Interviewer: What is the target?

Designer: A DUF98 domain-containing protein from Nocardia, possibly just one domain of it. The site spans a strand edge, a neighboring helical surface and nearby loops.

Interviewer: The target sequence is MTSVQPAEVLLRRHFQALAARPSSWKDLRVADLSAYHRSVLLTDGTVTRTVEAHALEPITVDCTAQYETARTADNAGWLDLAPDEPVIARHVNLIGAHTETRYARAESLIVPGRLPDAFATALVVEPAGIGAALQATESYRQLLYYGTTTDAICARCYRIVTNGRPAIVIREWFLR

The starting minibinder, 63 residues long, is GPTKEDKEIAKVLRKIAFALADELEKKGQPHLAQIFRDPVREHKDDPEFAFKAVRNLRKLVKQ

In silico complex, binder last:
């Protein structure tokens, strides 16, 4: 058992479900993170642009997997899925265009039926970058939990709620 | 607007995209296949759109 430092409360208070963090994720002390890493845990904006500001190079989103899955998938409980509702799993890396450095990776579960048609178009031609497609959608981000894993400096999980329903749940690992 | 050549190229690429979407459906991903089919139909005269759809569908069929 570790005591919670006052500085830790400043970030923890924004996460609605820290107790639901998977056992494979470890606790971390936010005071040990850089200002950049603390910022990406909290941001409700475009992660790609925040990574660009840190890296000082263009960031490309490299989609490494995209496939149809089911409500029994890991992390799917955050979506309140109907039994037959299709879910798309999507895995991406955020890569520095000039250095090929992997700054982050993400795993998303997407409920396409809860998103506008423009989002589906983005999946077809720009499967790497869905953030811009969401800008035209009335949505907000709910921060759920944060921690770290062996391969990451920090990580977070959040879901995107649109039209009163969760439409996407995302885990992001920040590697550099 | 699209040229006659653009429309002919888009038609060829659209047929390839639909064949790849059919393969994806046979592999148990019918909803993802339809996600590709609908926008490819909507952008029927745009060869660049169809090319990107084909490229991405090939990746999905291979995985």
């Amino acid at each position: 058992m570790t005591s919670v430092q006052p500085a830790e409360v400043l970030l923890r208070r924004h996460f609605q479900a820290l107790a639901a963090r998977p056992s494979s994720w470890k606790d971390l002390r936010v005071a040990d993170l850089s200002a950049y890493h603390r910022s990406v845990l909290l941001t409700d904006g475009t992660v790609t642009r925040t990574v660009e500001a840190h890296a000082l190079e263009p960031i490309t989103v490299d989609c490494t997997a995209q496939y149809e899955t089911a409500r029994t998938a890991d992390n799917a409980g955050w979506l309140d899925l109907a039994p037959d509702e299709p879910v798309i799993a999507r895995h991406v890396n955020l890569i520095g265009a000039h250095t090929e450095t992997r700054y982050a990776r993400a795993e998303s579960l997407i409920v396409p039926g809860r998103l506008p048609d423009a989002f589906a178009t983005a999946l077809v031609v720009e499967p790497a970058g869905i953030g811009a497609a969401l800008q035209a959608t009335e949505s907000y981000r709910q921060l759920l939990y944060y921690g770290t894993t062996t391969d990451a400096i920090c990580a977070r999980c959040y879901r995107i709620v649109t039209n009163g329903r969760p439409a996407i749940v995302i885990r992001e690992w920040f590697l550099r | 607007g699209p040229t006659k050549e653009d429309k002919e190229i888009a038609k060829v690429l659209r047929k390839i995209a639909f064949a790849l979407a059919d393969e994806l459906e046979k592999k148990g991903q019918p909803h993802l296949a339809q996600i590709f089919r609908d926008p490819v139909r909507e952008h029927k005269d745009d060869p660049e759109f169809a090319f990107k759809a084909v490229r991405n569908l090939r990746k999905l069929v291979k995985q």

How do they meet?

Designer: The binder's Q29, H31, L32, L60 and Q63 lie along target Q66 to E68, while its F36, P39, F49, K52 and N56 cover the patch around target V124. All structures and binding effects here come from modelling and evaluating interfaces, not from measurement.

Interviewer: What happens with I35F, P39L and K52R?

Designer: That design is predicted to be damaging. In the second helix, I35 rests on target I88 and P112, and P39 on T121 and V124; in the third, K52 meets target V125. With larger replacements the binder has no reliable placement, perhaps through crowding.

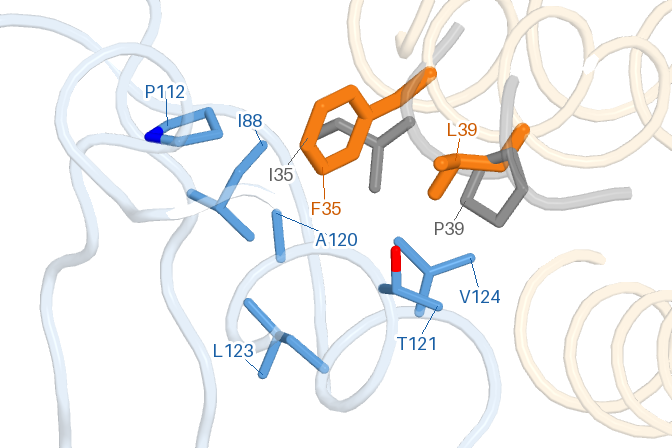
I35F and P39L near target I88, P112, T121 and V124, with old side chains gray, new ones orange and target residues blue. These views use one predicted model apiece and draw its polar contacts as dashes; some don't hold up in repeat predictions, and the text doesn't count them.

Interviewer: And Q29K?

Designer: It is predicted to be severely damaging. This loop glutamine lies against target Y67 and E68 and hydrogen-bonds to the E68 backbone. With lysine, no convincing complex forms despite the nearby acid, suggesting the spot prefers a neutral polar group.

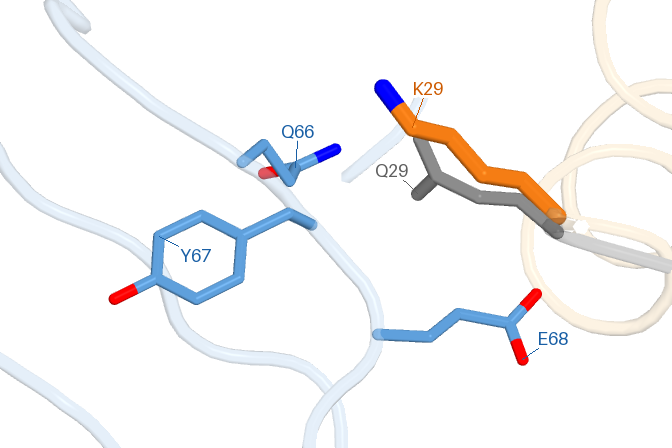
Q29K beside target Q66, Y67 and E68.

Interviewer: What about P39Q?

Designer: The change is predicted to be advantageous. Glutamine keeps proline's packing on target T121 and V124, reaches A120, and hydrogen-bonds to D117 and T121. Those bonds probably outweigh the loss of binder L32's contact with Y67 and I35's with I88. This becomes the working design.

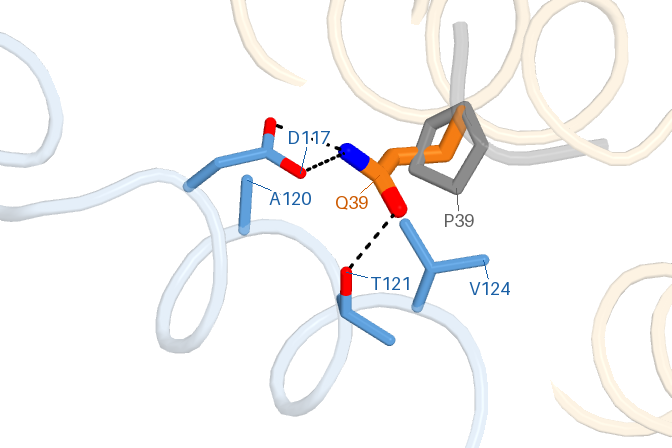
P39Q with target D117, A120, T121 and V124.

Interviewer: How do F36Y, K52E and A53I fare?

Designer: They are predicted to be damaging together. Y36, in the second helix, adds a hydrogen bond to target Q66, and I53, in the third, packs on V124. However, E52 only grazes target V125 and binder F49 loses V124, which may cancel the gains.

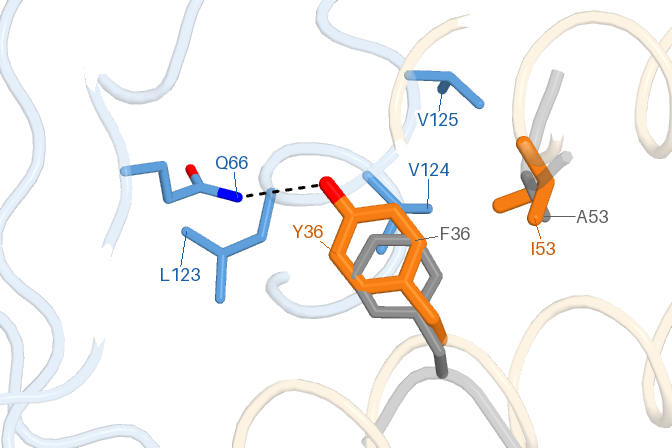
F36Y and A53I near target Q66, V124 and V125.

Interviewer: What does Q63L do?

Designer: The prediction is that it is damaging. The binder's terminal glutamine hydrogen-bonds to the backbone of target Q66. Leucine packs on T64 and A65 instead, apparently a poor exchange at a strand edge.

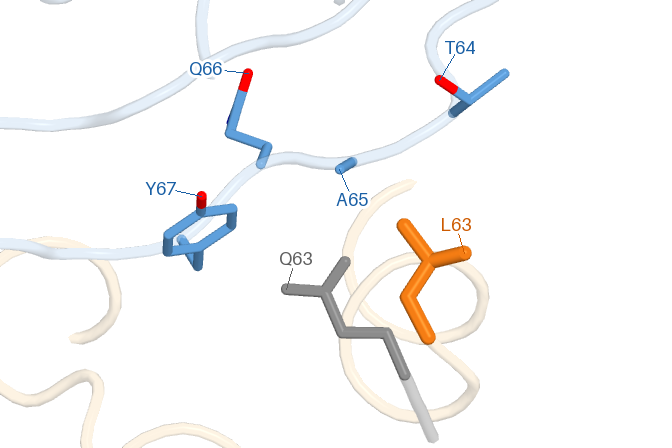
Q63L along target T64 to Y67.

Interviewer: Suppose we combine Q29N, F36W and A53V.

Designer: That is predicted to be tolerated, with no real difference. N29 preserves glutamine's contacts, W36 stays on target V124 and bonds to Q66, and V53, like alanine, hardly reaches the target. The extra bond brings no net benefit, so the working design stands.

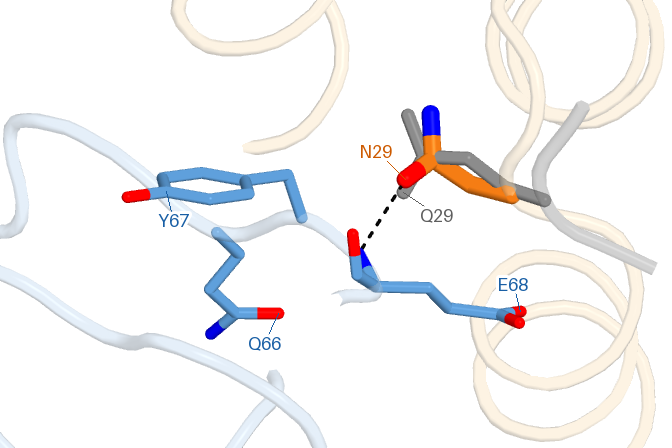
Q29N beside target Q66, Y67 and E68.

Interviewer: And F36L, R55I and N56M?

Designer: These are predicted to be tolerated, leaving things level. L36 still covers target V124, and I55 gives up only a marginal contact. M56, in the third helix, trades a hydrogen bond to the V124 backbone for packing on target C63 and V124. A new salt bridge from binder K59 to target D62 may compensate. None is kept.

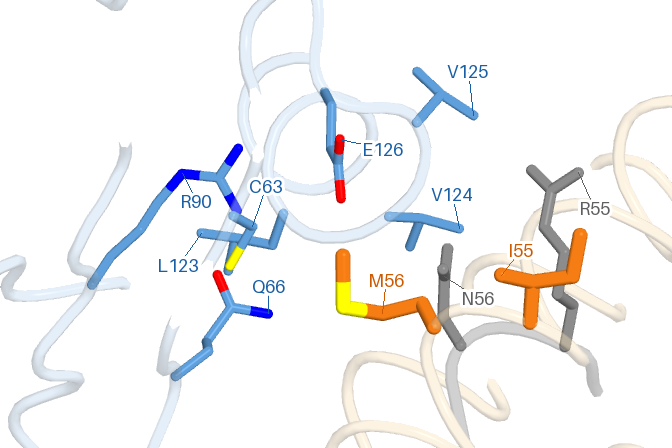
N56M and R55I near target C63, V124 and V125.

Interviewer: What of L32F, F36M and F49L?

Designer: The combination is predicted to be damaging. F32, early in the second helix, retains target I88 and adds Q66, while M36 stays on V124. In the third helix, F49 spans target T121, V124 and V125, but leucine reaches only V125. That lost coverage is a plausible cause, though it isn't isolated.

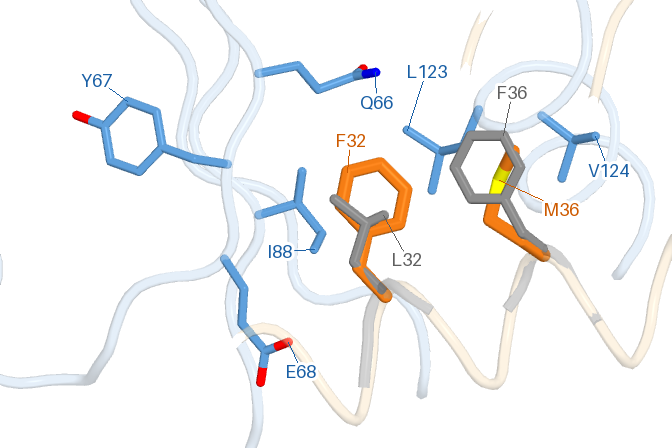
L32F and F36M near target Q66, I88 and V124.

Interviewer: How about R55W alone?

Designer: It is predicted to be tolerated but brings no gain, and isn't retained. Arginine merely brushes target V125 from the third helix, and tryptophan finds no lasting contact, so the position seems peripheral.

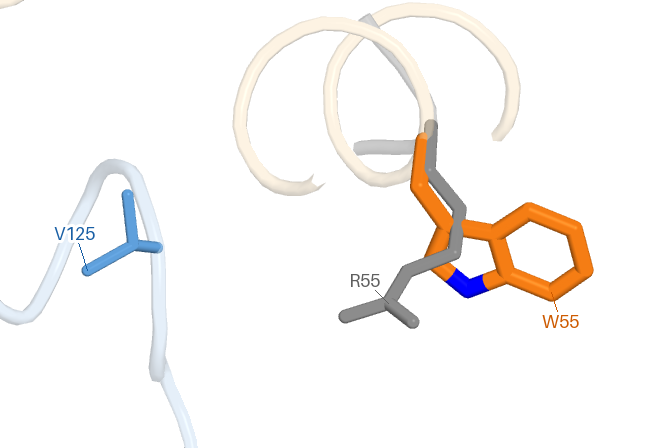
R55W near target V125.

Interviewer: And F36K?

Designer: This is predicted to be highly damaging. Phenylalanine lies against target V124, and with lysine the binder cannot be placed confidently. Tryptophan and leucine appear in tolerated designs, so the likely problem is a charge against a nonpolar patch.

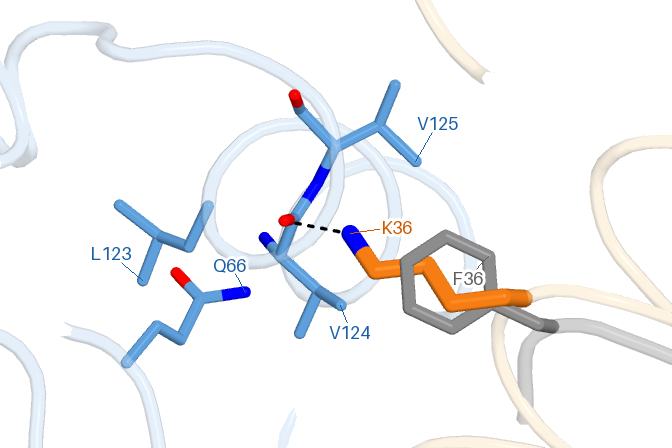
F36K near target Q66, L123, V124 and V125.

Interviewer: What follows from H31L, N56I and L60Y?

Designer: Together they are predicted to be very damaging. H31, starting the second helix, hydrogen-bonds to target E68, N56 bonds to the V124 backbone, and L60 packs on Q66. Afterwards there is no dependable pose. Methionine at 56 appears in a tolerated design, so losing histidine's polar group is a suspect, but any of these could contribute.

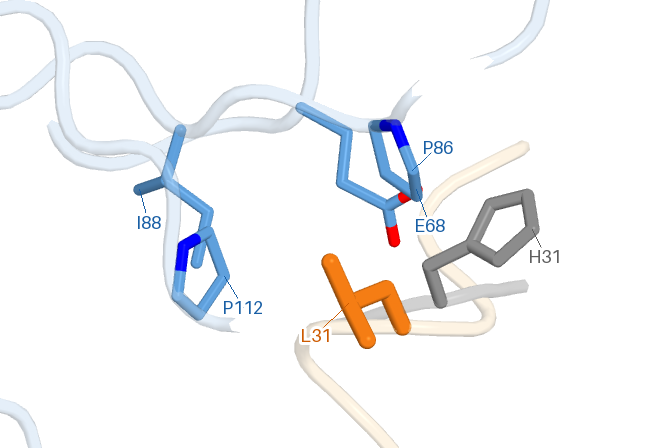
H31L near target E68 and P86.

Interviewer: What about E8A, I9E and Q39P?

Designer: They are predicted to be damaging. Positions 8 and 9, in the first helix, stay clear of the target. Restoring proline removes the hydrogen bonds to target D117 and T121, leaving only packing on V124, which fits the earlier comparison at 39.

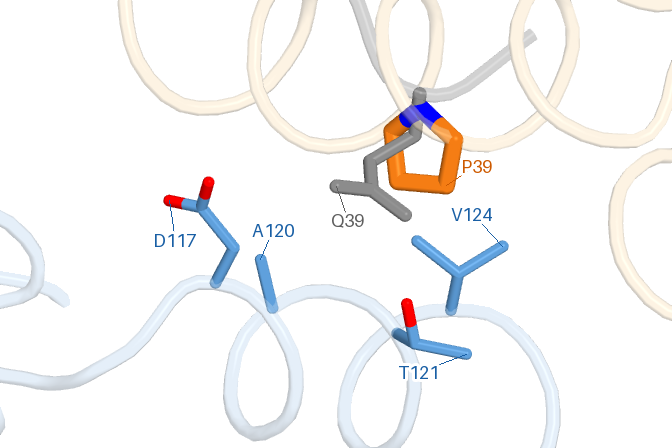
Q39P with target D117, A120, T121 and V124.

Interviewer: And Q29N, H31N and Q39K?

Designer: This set is predicted to be advantageous and becomes the working design. Both asparagines preserve the hydrogen bonds to target E68. K39 forms a salt bridge with target D117 while keeping the T121 bond and the packing, and binder N56 gains a bond to the L123 backbone. The charge pairing may help, but the changes share the credit.

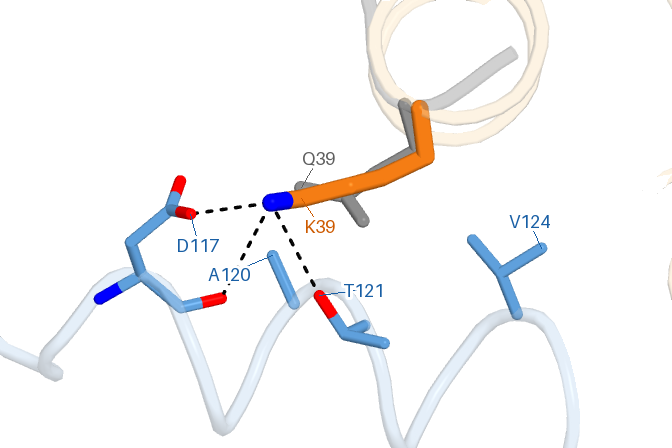
Q39K with target D117, A120, T121 and V124.

Interviewer: How do N29S, H43R and L60M compare?

Designer: That design is predicted to be damaging. S29 still bonds to the backbone of target E68 but no longer packs against the residue, and binder N56 loses its L123 bond. Those losses may explain it, since loop position 43 stays off the target and M60 meets Q66 as leucine does.

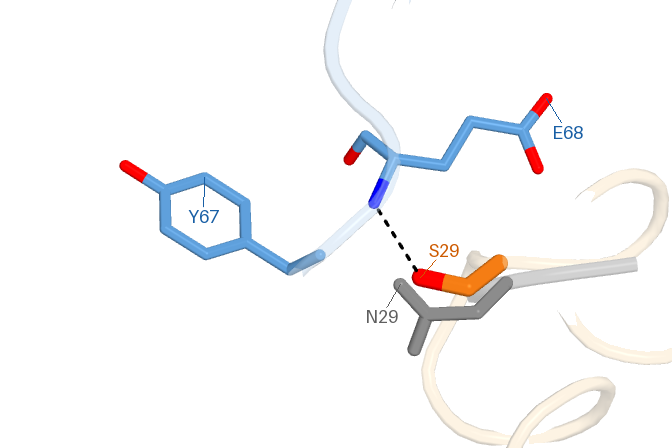
N29S beside target Y67 and E68.

Interviewer: What happens with L32V, F49I and K52L?

Designer: They are predicted to be strongly damaging. L32 packs on target Q66 and I88, and F49 and K52 converge on V125. No trustworthy complex emerges after the changes. Smaller, beta-branched residues at 32 and 49 may leave gaps, and they suit helices less well.

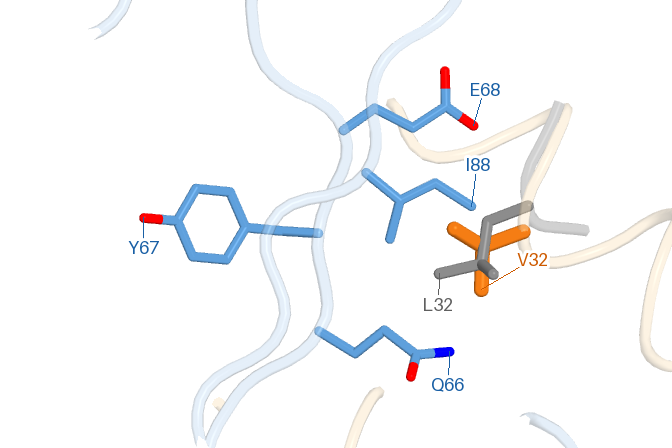
L32V near target Q66, E68 and I88.

Interviewer: And L32F, F36V and R58I?

Designer: The prediction is that they are advantageous, and all enter the working design. F32 keeps target I88 and the backbone bond to E68, and now reaches L123 and V124. V36 scarcely touches V124, and position 58, in the third helix, has no stable target contact. Perhaps valine makes room for the ring. The earlier design with F32 had the longer M36 and lacked F49, so context seems to matter.

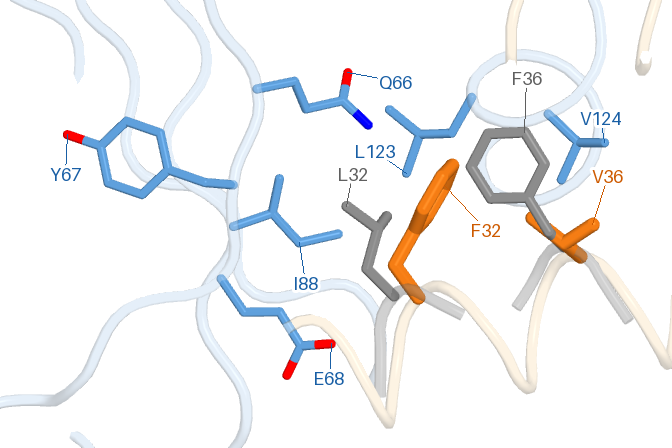
L32F and F36V near target I88, L123 and V124.

Interviewer: What about A10S, Q34E and K52L?

Designer: These are predicted to be tolerated, with little effect, and aren't adopted. Positions 10 and 34, in the first and second helices, don't engage the target. Leucine packs on target V125 as lysine does, suggesting that position 52 needs a hydrocarbon surface more than a positive charge.

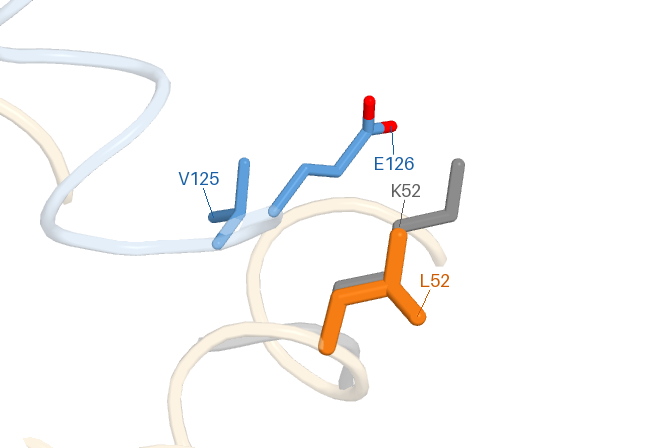
K52L near target V125 and E126.

Interviewer: And N31H, A53I and K59G?

Designer: That combination is predicted to be damaging. H31 matches asparagine's contacts. I53 packs on target V124 and V125, but binder F49 loses V124, as in the other design with I53, so the two may compete. G59 gives up a faint contact with target E126 and could loosen the third helix.

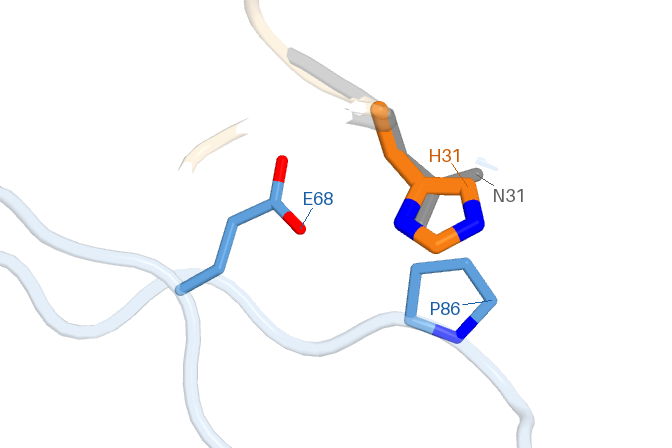
N31H beside target E68 and P86.

Interviewer: Which design comes out best overall?

Designer: The one carrying Q29N, H31N, L32F, F36V, P39K and R58I. It has a confidently modelled interface and is predicted to bind far better than the start. Its sequence is GPTKEDKEIAKVLRKIAFALADELEKKGNPNFAQIVRDKVREHKDDPEFAFKAVRNLIKLVKQ

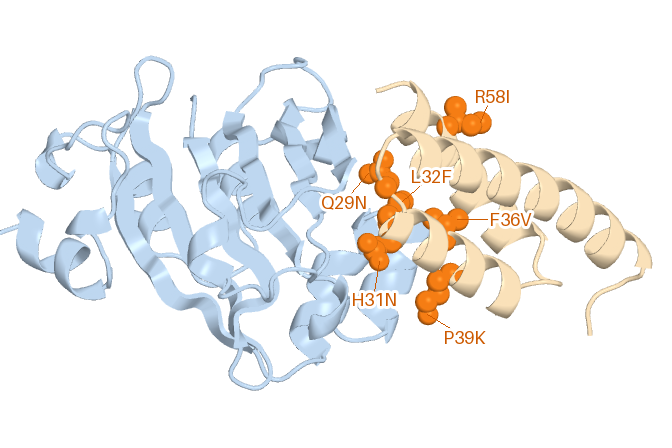
The final complex, with the target pale blue, the binder pale orange and side chains that differ from the start as orange spheres.

Interviewer: So what does this target want from a binder?

Designer: Along the strand edge, the predictions favor neutral hydrogen-bonding side chains: asparagine or glutamine at binder position 29 and asparagine or histidine at 31 for target E68, and glutamine at 63 for the Q66 backbone. Over target I88, L123, V124 and V125, they favor nonpolar cover, with phenylalanine at 32 paired with a small valine at 36, phenylalanine at 49, and lysine or leucine at 52. Position 39 does best with a long polar side chain reaching target D117 and T121, lysine in the best design.

They argue against lysine at 29 or 36 and leucine at 63. With less certainty, because those changes come in groups, they also disfavor a nonpolar residue at 31, shrinking 32 or 49, and crowding F49 with isoleucine at 53.